Mutations in a minibinder against a Pyrinomonas M48 peptidase domain

The starting design is a three-helix minibinder that lays its first helix along the target, a peptidase M48 domain-containing protein from Pyrinomonas. All structures and binding effects here are computed, not measured, and may be mistaken.

Target sequence, possibly one domain of the protein: MSLAERAIEEFGTRDVHEMARRAGVRIVFERWPLVSVGECETGLIRVNQTALERASEDAGWFSREGLERLIIAHELGHLLAAKWVEGEDHSEALVHDFVRELLDLPFAPTECERLWKR

Starting binder sequence: SKEKRKIKRRMYKLSFHIMILQMFAIQEGENASEELLDPFNSAMDEFRELYKKLLPDAKDTSKSAVVRIVVSWFTGEQ

Modelled complex:
């Protein structure tokens, strides 16, 4: 069972805002320099409003709404992986797969890993 | 190795950030400010240094190579 499948089953939704709410995670929007677009800690996701304000409706899934969902899913994936996957060593690839599956995106973030295995 | 996994994990994290900032840089073009370009270039530089550590024989470590790698990660191509 993938992380996304487990989250959907546990929380009964694919909507990232509702999933965060049902998981007891607050979402806040704050402004800070673009050293990151989102941050998380236990019970909290911070979305960088500066990043959302740069979004363009012409950018497809980088529209403001699309980017907001992307960032929230990414941070939520980190929080759920930390909660449900034992050890500190859960990979960022697991979180990228969570985002792709939850949002039904057409991309796969694991290509660099294949290059390293050569 | 543990060190190799740490480097890969950091590169994956940077790739998410780089992809988003790259799209903003393309959209803004000549109007892009230091508020975008400084963190973008910093993330790109860190990614390039980590990439060189993992693949010392890499033939192309330019910024455009990094962008192609990052884009392929998000699109699933190759």
């Amino acid at each position: 069972m993938s992380l996304a499948e487990r989250a959907i089953e546990e929380f009964g939704t694919r909507d990232v805002h509702e999933m965060a709410r049902r998981a007891g995670v607050r979402i806040v929007f704050e402004r800070w320099p673009l050293v990151s677009v989102g941050e998380c800690e236990t019970g909290l996701i911070r979305v960088n409003q500066t990043a959302l304000e740069r979004a363009s409706e012409d950018a497809g899934w980088f529209s403001r709404e699309g980017l907001e969902r992307l960032i929230i899913a990414h941070e939520l994936g980190h929080l759920l992986a930390a909660k449900w996957v034992e050890g500190e060593d859960h990979s960022e690839a697991l979180v990228h797969d969570f985002v792709r599956e939850l949002l039904d995106l057409p991309f796969a973030p694991t290509e660099c890993e294949r290059l390293w295995k050569r | 190795s543990k060190e190799k996994r740490k480097i890969k994990r950091r590169m994956y994290k940077l790739s998410f950030h780089i992809m988003i900032l790259q799209m903003f840089a393309i959209q803004e073009g000549e109007n892009a400010s230091e508020e975008l370009l400084d963190p973008f270039n910093s993330a790109m530089d860190e990614f390039r240094e980590l990439y060189k550590k993992l693949l010392p024989d890499a033939k192309d470590t330019s910024k455009s190579a990094v962008v192609r790698i990052v884009v392929s990660w998000f699109t699933g191509e190759q």

At the center, binder F16, I20, M23 and F24 cover a largely nonpolar patch that includes target V37, F62, L67 and L70. Binder Y12 rests against target E92, A93 and H96, while binder H17, L21, L36 and P39 meet the target loop at L34 to S36. Salt bridges join binder R9 to target D89 and binder E28 to target R54, and binder F74 reaches target F107.

Mutations are always in the binder. Each variant is compared with its parent, the best design up to that point.

1. K4Y/Q27V/E77N is predicted to impair binding severely. In the parent, binder Q27 only grazes target R54, S56 and A59, and K4 and E77 have no lasting partner. The variant cannot be placed reliably. Valine gives up a polar side chain beside polar neighbors, but such sparse contacts do not explain so large a loss. The starting design remains the parent.

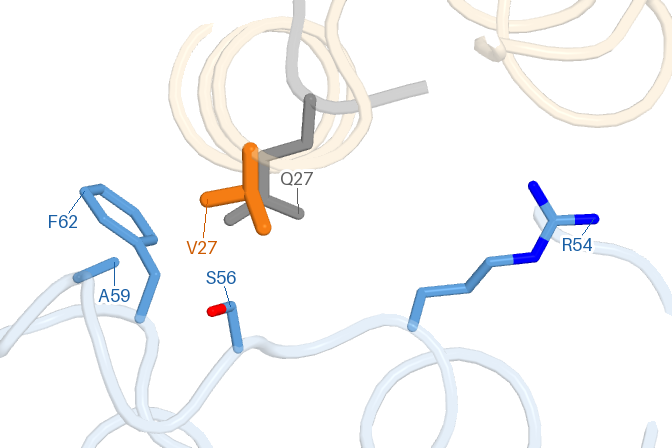
Q27V near target R54, S56, A59 and F62, with the old side chain gray, the new one orange and target residues blue. Only one of the repeated predictions is pictured each time, with dashes for its possible hydrogen bonds; the discussion ignores those that don't recur across predictions.

2. For the M11V/F24D/L54S variant, the predicted strength of binding shrinks sharply. Binder F24 lies against target A51, R54 and L67, whereas binder M11 and L54 make no steady contact. No dependable pose emerges. Replacing the ring with a short, charged group plausibly costs nonpolar contact, though the other mutations could disturb the binder's fold. None is kept.

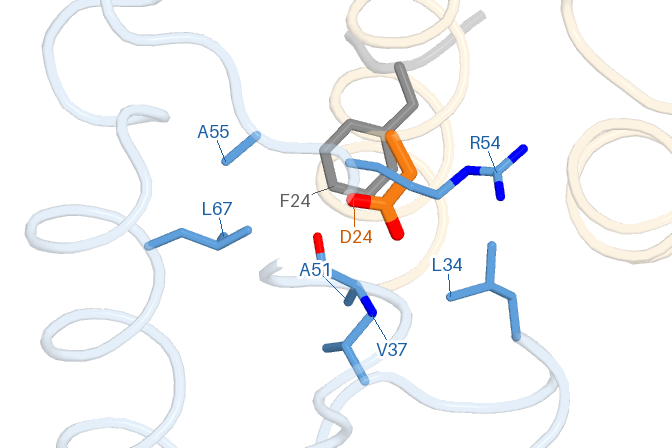
F24D with target L34, V37, A51, R54, A55 and L67, the variant laid onto the parent's pose.

3. Upon L21D/E35D/Y51D, the complex is predicted to form far less readily. Binder L21 originally leans on target L34, E35 skims target L34 and R54, and Y51 has no stable partner. The variant's position is uncertain. Aspartate is a poor match for a leucine and a weak helix former, and all three substitutions fall in helices, so both interface and fold may suffer. The variant is dropped.

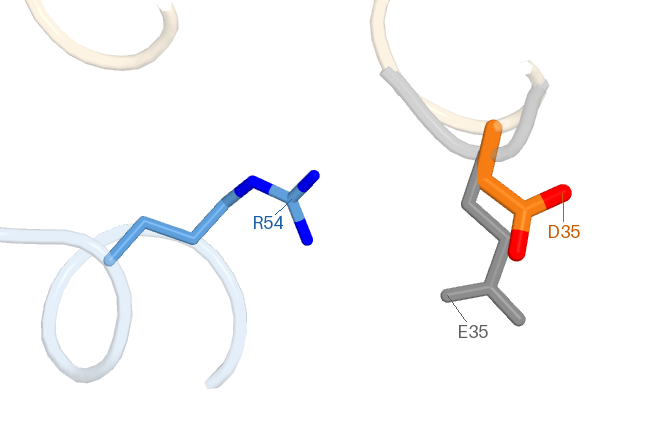
E35D beside target R54, the variant superposed on the parent's pose.

4. In essence, K8Y/Y12F/L36Q pushes predicted binding steeply downward. Binder Y12 sits against target E92, A93 and H96, L36 meets target L34, and K8 holds no contact. The variant finds no convincing placement. Phenylalanine lacks a hydroxyl that may suit this polar patch, and glutamine is a less natural partner for leucine, but their effects cannot be separated. The parent stands.

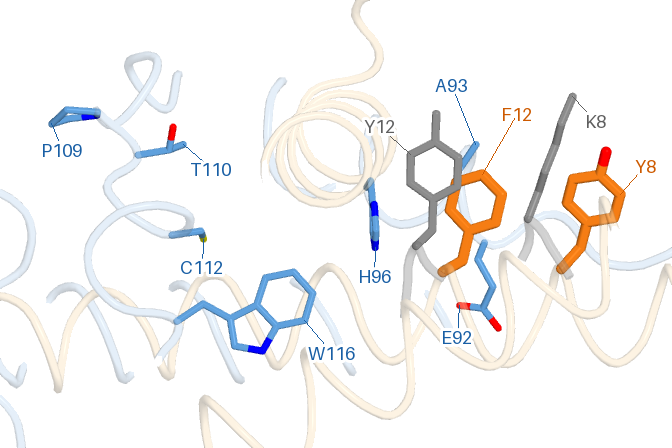
Y12F and K8Y with target E92, A93, H96, P109, T110, C112 and W116.

5. H17L/M23F/R48Y is predicted to improve binding. Binder L17 stays against target V35 and S36, although the histidine's hydrogen bond to the target L34 backbone is gone. F23 keeps the methionine's contact with target F62 and adds A59. Position 48 has no steady partner before or after. Elsewhere, binder V71 gains target W116, K13 gains target E92, and R9 draws against target D89. Better nonpolar coverage may outweigh the lost hydrogen bond, though no mutation is tested alone. This variant becomes the parent.

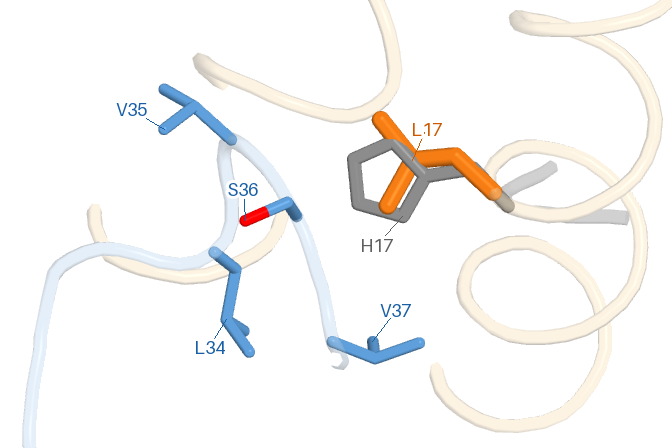
H17L beside target L34, V35, S36 and V37.

6. For the Y12W/F24Y/L36N variant, computed binding weakens greatly. In the parent, binder Y12 meets target E92 and A93, F24 meets target A51, R54 and L67, and L36 brushes target L34 and R54. No reliable pose is obtained. The larger indole may fit poorly at position 12, and a hydroxyl at position 24 may be unwelcome near target L67. The mutations are discarded.

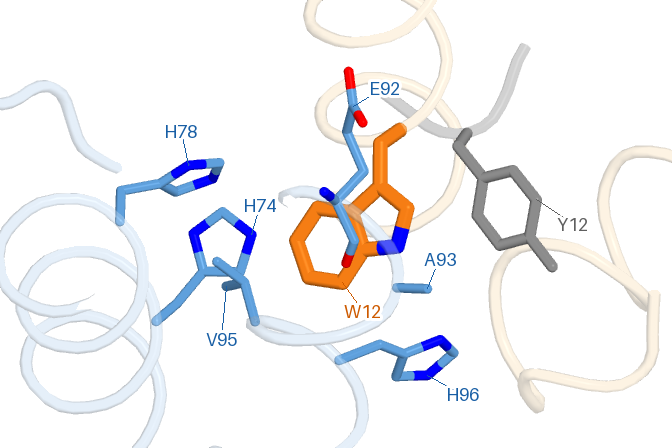
Y12W with target H74, H78, E92, A93, V95 and H96.

7. Upon F16M/I20L/E77Y, the modelled complex forms much less readily. Binder F16 covers target V37, L70 and H74, and I20 covers target V37, L67 and L70, while E77 has no lasting contact. The variant does not settle into a clear position. Both central replacements remain hydrophobic, which suggests that shape matters here as well, although E77Y may contribute. The parent is retained.

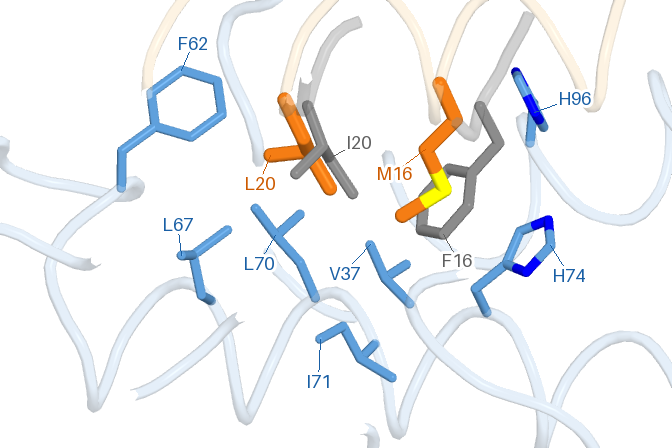
F16M and I20L among target V37, F62, L67, L70, I71, H74 and H96.

8. Overall, S15R/E28M/F74L drives predicted binding far downward. Binder S15 grazes target H96, E28 forms a salt bridge with target R54, and F74 contacts target H96 and L105. The variant's placement is unresolved. Methionine cannot keep the salt bridge, arginine may crowd target H96, and leucine offers less surface than phenylalanine, but the responsible change is not identified. The set is rejected.

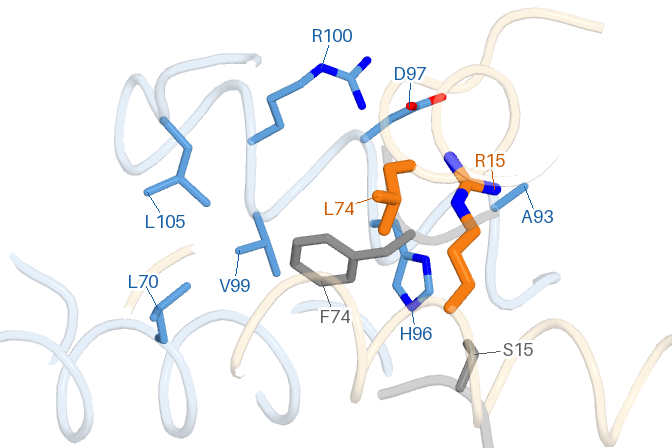
F74L and S15R with target L70, A93, H96, D97, V99, R100 and L105.

9. L17V/Q27N/E77D is expected to impair binding heavily. Binder V17 only skims target V35 and S36, which leucine contacts fully. N27 loses the glutamine's hydrogen bond to the target R54 backbone and just reaches target S56. Position 77 remains without a partner. The pose shifts, and binder R9 loses its salt bridge to target D89. The shorter side chains at 17 and 27 appear to lack the necessary reach. The parent is unchanged.

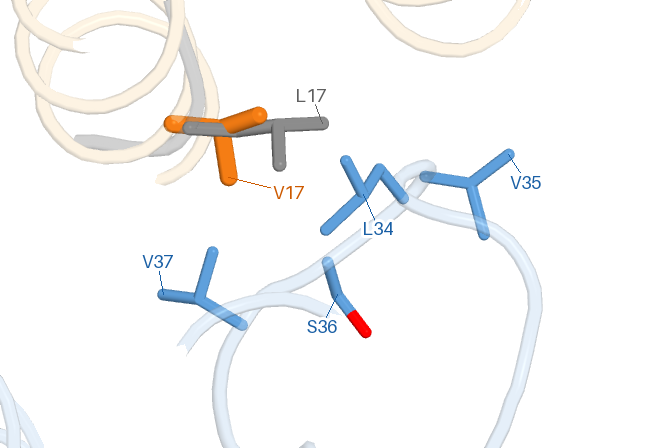
L17V beside target L34, V35, S36 and V37.

10. For the E28Q/E35Y variant, the expected strength of binding falls steeply. Both binder glutamates form salt bridges with target R54 in the parent, and both replacements are neutral. The variant has no trustworthy pose. Negative charge around this arginine therefore seems important, although the share of each glutamate is unknown. Both glutamates stay.

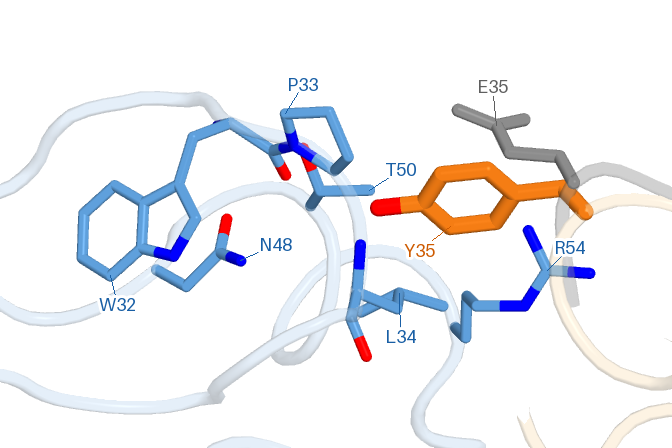
E35Y with target W32, P33, L34, N48, T50 and R54, the variant laid onto the parent's pose.

11. Upon F16L/Q22L/E77R, the complex is predicted to form less readily. Binder L16 retains target V37, L70 and H74, L22 stays against target W116 as glutamine does, and position 77 still has no steady contact. Nearby, binder F23 trades target A59 for W61, F24 gains target A55, R9 leans toward target E92, and K13 loses that residue. Leucine may fill the site at 16 less completely than a ring, but the contacts give no clear cause. The variant is set aside.

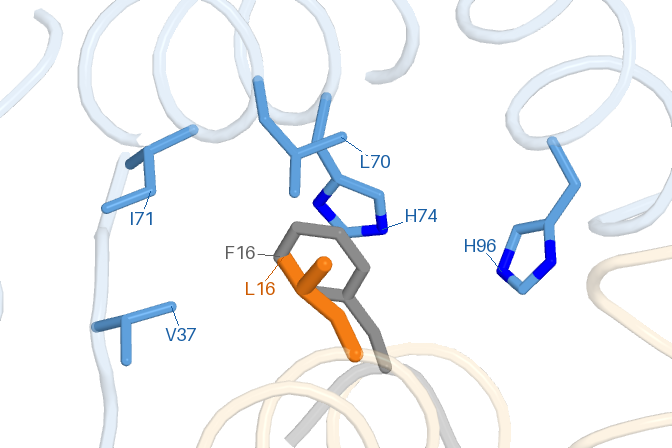
F16L among target V37, L70, I71, H74 and H96.

12. In essence, I20V/L36F/E77R pushes computed binding sharply downward. Binder I20 sits among target V37, L67 and L70, L36 lightly touches target L34 and R54, and E77 is unpartnered. The variant cannot be positioned with confidence. Valine may leave a gap in the central patch, and phenylalanine may crowd its edge. Nothing is carried forward.

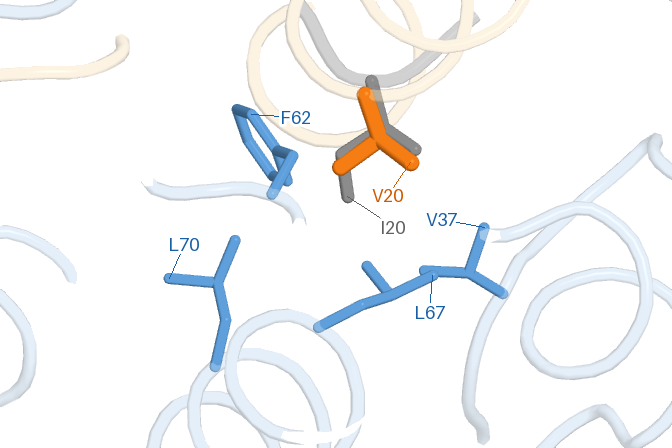
I20V with target V37, F62, L67 and L70.

13. Q22W/L36I/T75Y is predicted to impair binding by a wide margin. Binder position 22 leaves target W116 for the stretch from A108 to C112, and I36 firms up a slight contact with target R54. Y75 keeps a backbone hydrogen bond to target R100, meets target L105, and bonds to the backbone of target F107, against which threonine rests. However, the pose shifts, costing binder R9 its salt bridge to target D89 and F23 its contact with target A59. The bulkier residues may win their contacts by displacing the binder. The parent stays.

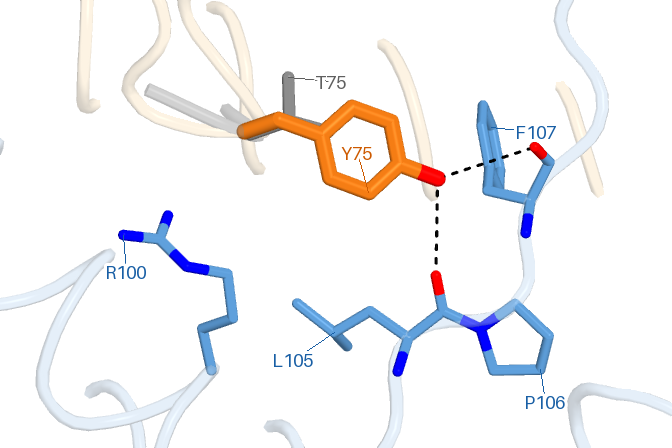
T75Y with target R100, L105, P106 and F107.

14. For the K8R/Q78N variant, the predicted strength of binding grows. Neither position has a steady target contact before or after. Elsewhere, binder Q22 and F40 gain target C112 and I26 gains target E111, while R9 loses target D89, salt bridge included, and V71 loses target W116. Any effect of these conservative mutations is presumably indirect, and the contacts do not reveal how it arises. This variant becomes the parent.

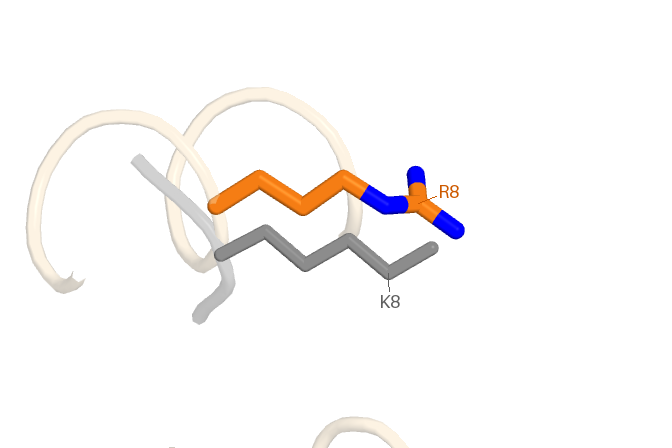
K8R, with no target residue close enough to be drawn.

15. Upon Y12W/S15Q/D45Q, the modelled complex forms far less readily. Binder Y12 contacts target E92, A93 and H96 and bonds to H96 through its backbone. W12 keeps only E92 of these and lies toward target H78, H90 and S91. Q15, like serine, makes only glancing contact, and Q45 loses the aspartate's hydrogen bond to target W116. Binder N41 gains target W116, but F24 loses target A51 and T75 its backbone bond to target R100. As in variant 6, tryptophan may be too large for the tyrosine's site. The variant is dropped.

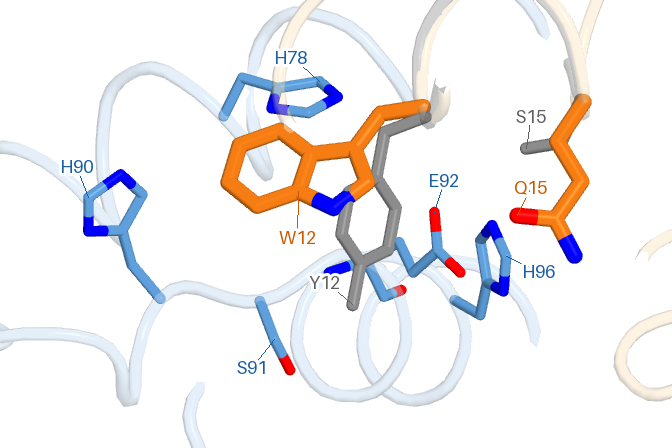
Y12W and S15Q with target H78, H90, S91, E92 and H96, the parent laid onto the variant's pose.

16. Overall, E35R/L36N/E77L sends predicted binding steeply downward. Binder R35 loses the glutamate's salt bridge to target R54 and finds no other partner. N36 forms a backbone hydrogen bond to that arginine, which leucine only brushes, and position 77 remains free. A new salt bridge from binder E34 to target K117 does not compensate. Charge reversal beside target R54 is a likely cause, consistent with variant 10. The parent is retained.

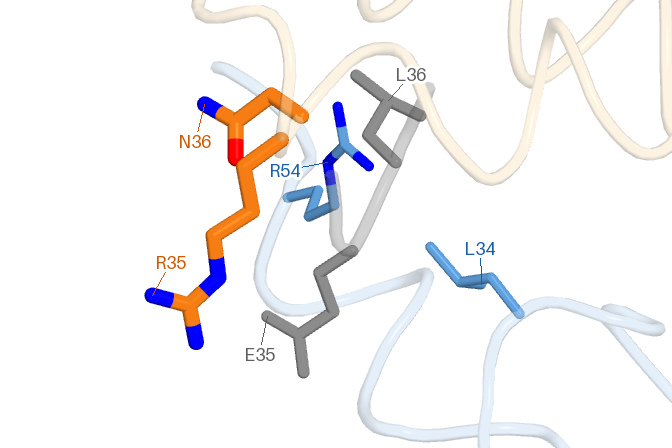
L36N and E35R beside target L34 and R54.

17. I26R/M44W/V66L is expected to impair binding severely. In the parent, binder I26 meets target E111, M44 meets target C112 and W116, and V66 also meets target W116. The variant yields no credible pose. Arginine could in principle pair with the glutamate, but every replacement is larger and may overfill the space along the target's C-terminal segment. None is kept.

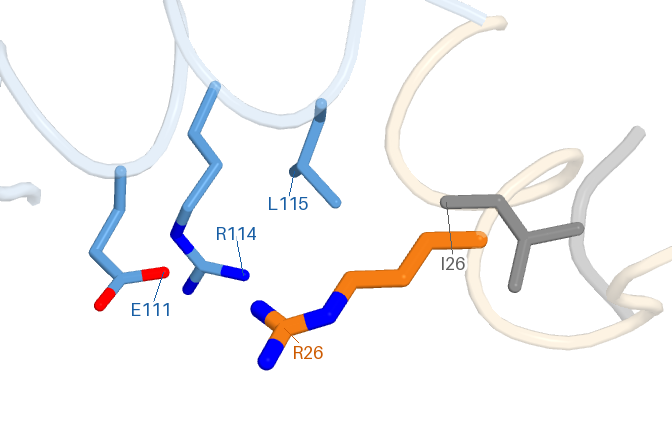
I26R with target E111, R114 and L115.

18. For the V71A/W73F/F74L variant, computed binding strengthens. Binder position 71 moves from target T110 to F107. F73 and L74 preserve the backbone hydrogen bonds to target H96 and R100, and L74 adds contact with target F107. Binder F16 and M19 gain target L105, R5 forms a salt bridge with target D89, and T75 loses its bond to target R100. Smaller side chains may let helix 3 settle more closely. F74L also appears in variant 8, so that loss may stem from its companion mutations or the different parent. This variant is adopted.

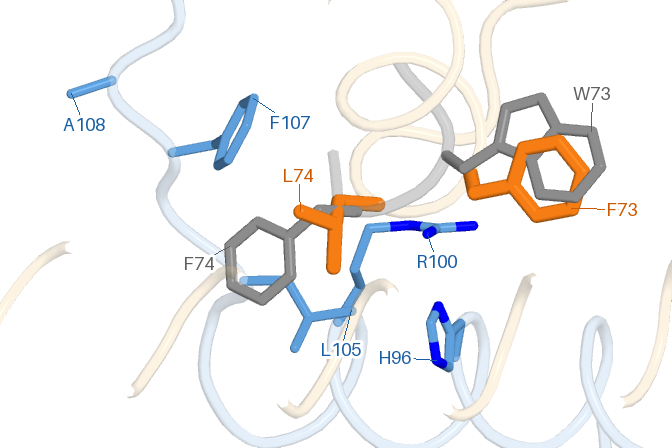
F74L and W73F with target H96, R100, L105, F107 and A108.

Variant 18 is the best design overall, with a confidently modelled interface and far better predicted binding than the start. It carries K8R/H17L/M23F/R48Y/V71A/W73F/F74L/Q78N.

Final binder sequence: SKEKRKIRRRMYKLSFLIMILQFFAIQEGENASEELLDPFNSAMDEFYELYKKLLPDAKDTSKSAVVRIVASFLTGEN

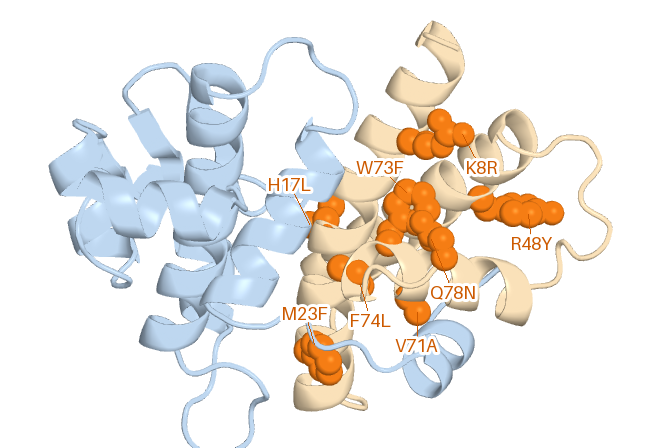
The final complex, with the target pale blue, the binder pale orange and side chains that differ from the start as orange spheres.

Because every variant combines mutations, preferences at single positions are inferences. The predictions favor a closely fitted hydrophobic face on helix 1: binder F16 and I20 over target V37, L67 and L70, L17 and L21 along the target L34 loop, F23 against target W61, F62 and F107, and F24 against target A51 and L67. At its edges they favor tyrosine at binder position 12, beside target E92 and H96, and binder E28, E35 and Q27 around target R54.

A further surface centers on target F107 and W116. Modest nonpolar residues at binder 67, 70, 71 and 74 surround the phenylalanine. Binder F40, M44, Y48 and V66 enclose the tryptophan, Y48 having gained this contact since its introduction, and binder D45 adds a hydrogen bond.

The predictions disfavor variants that shorten or reshape the central hydrophobic residues of helix 1, put aspartate on that face, remove or reverse the negative charge near target R54, or add bulk at binder positions 12, 22, 44 and 66.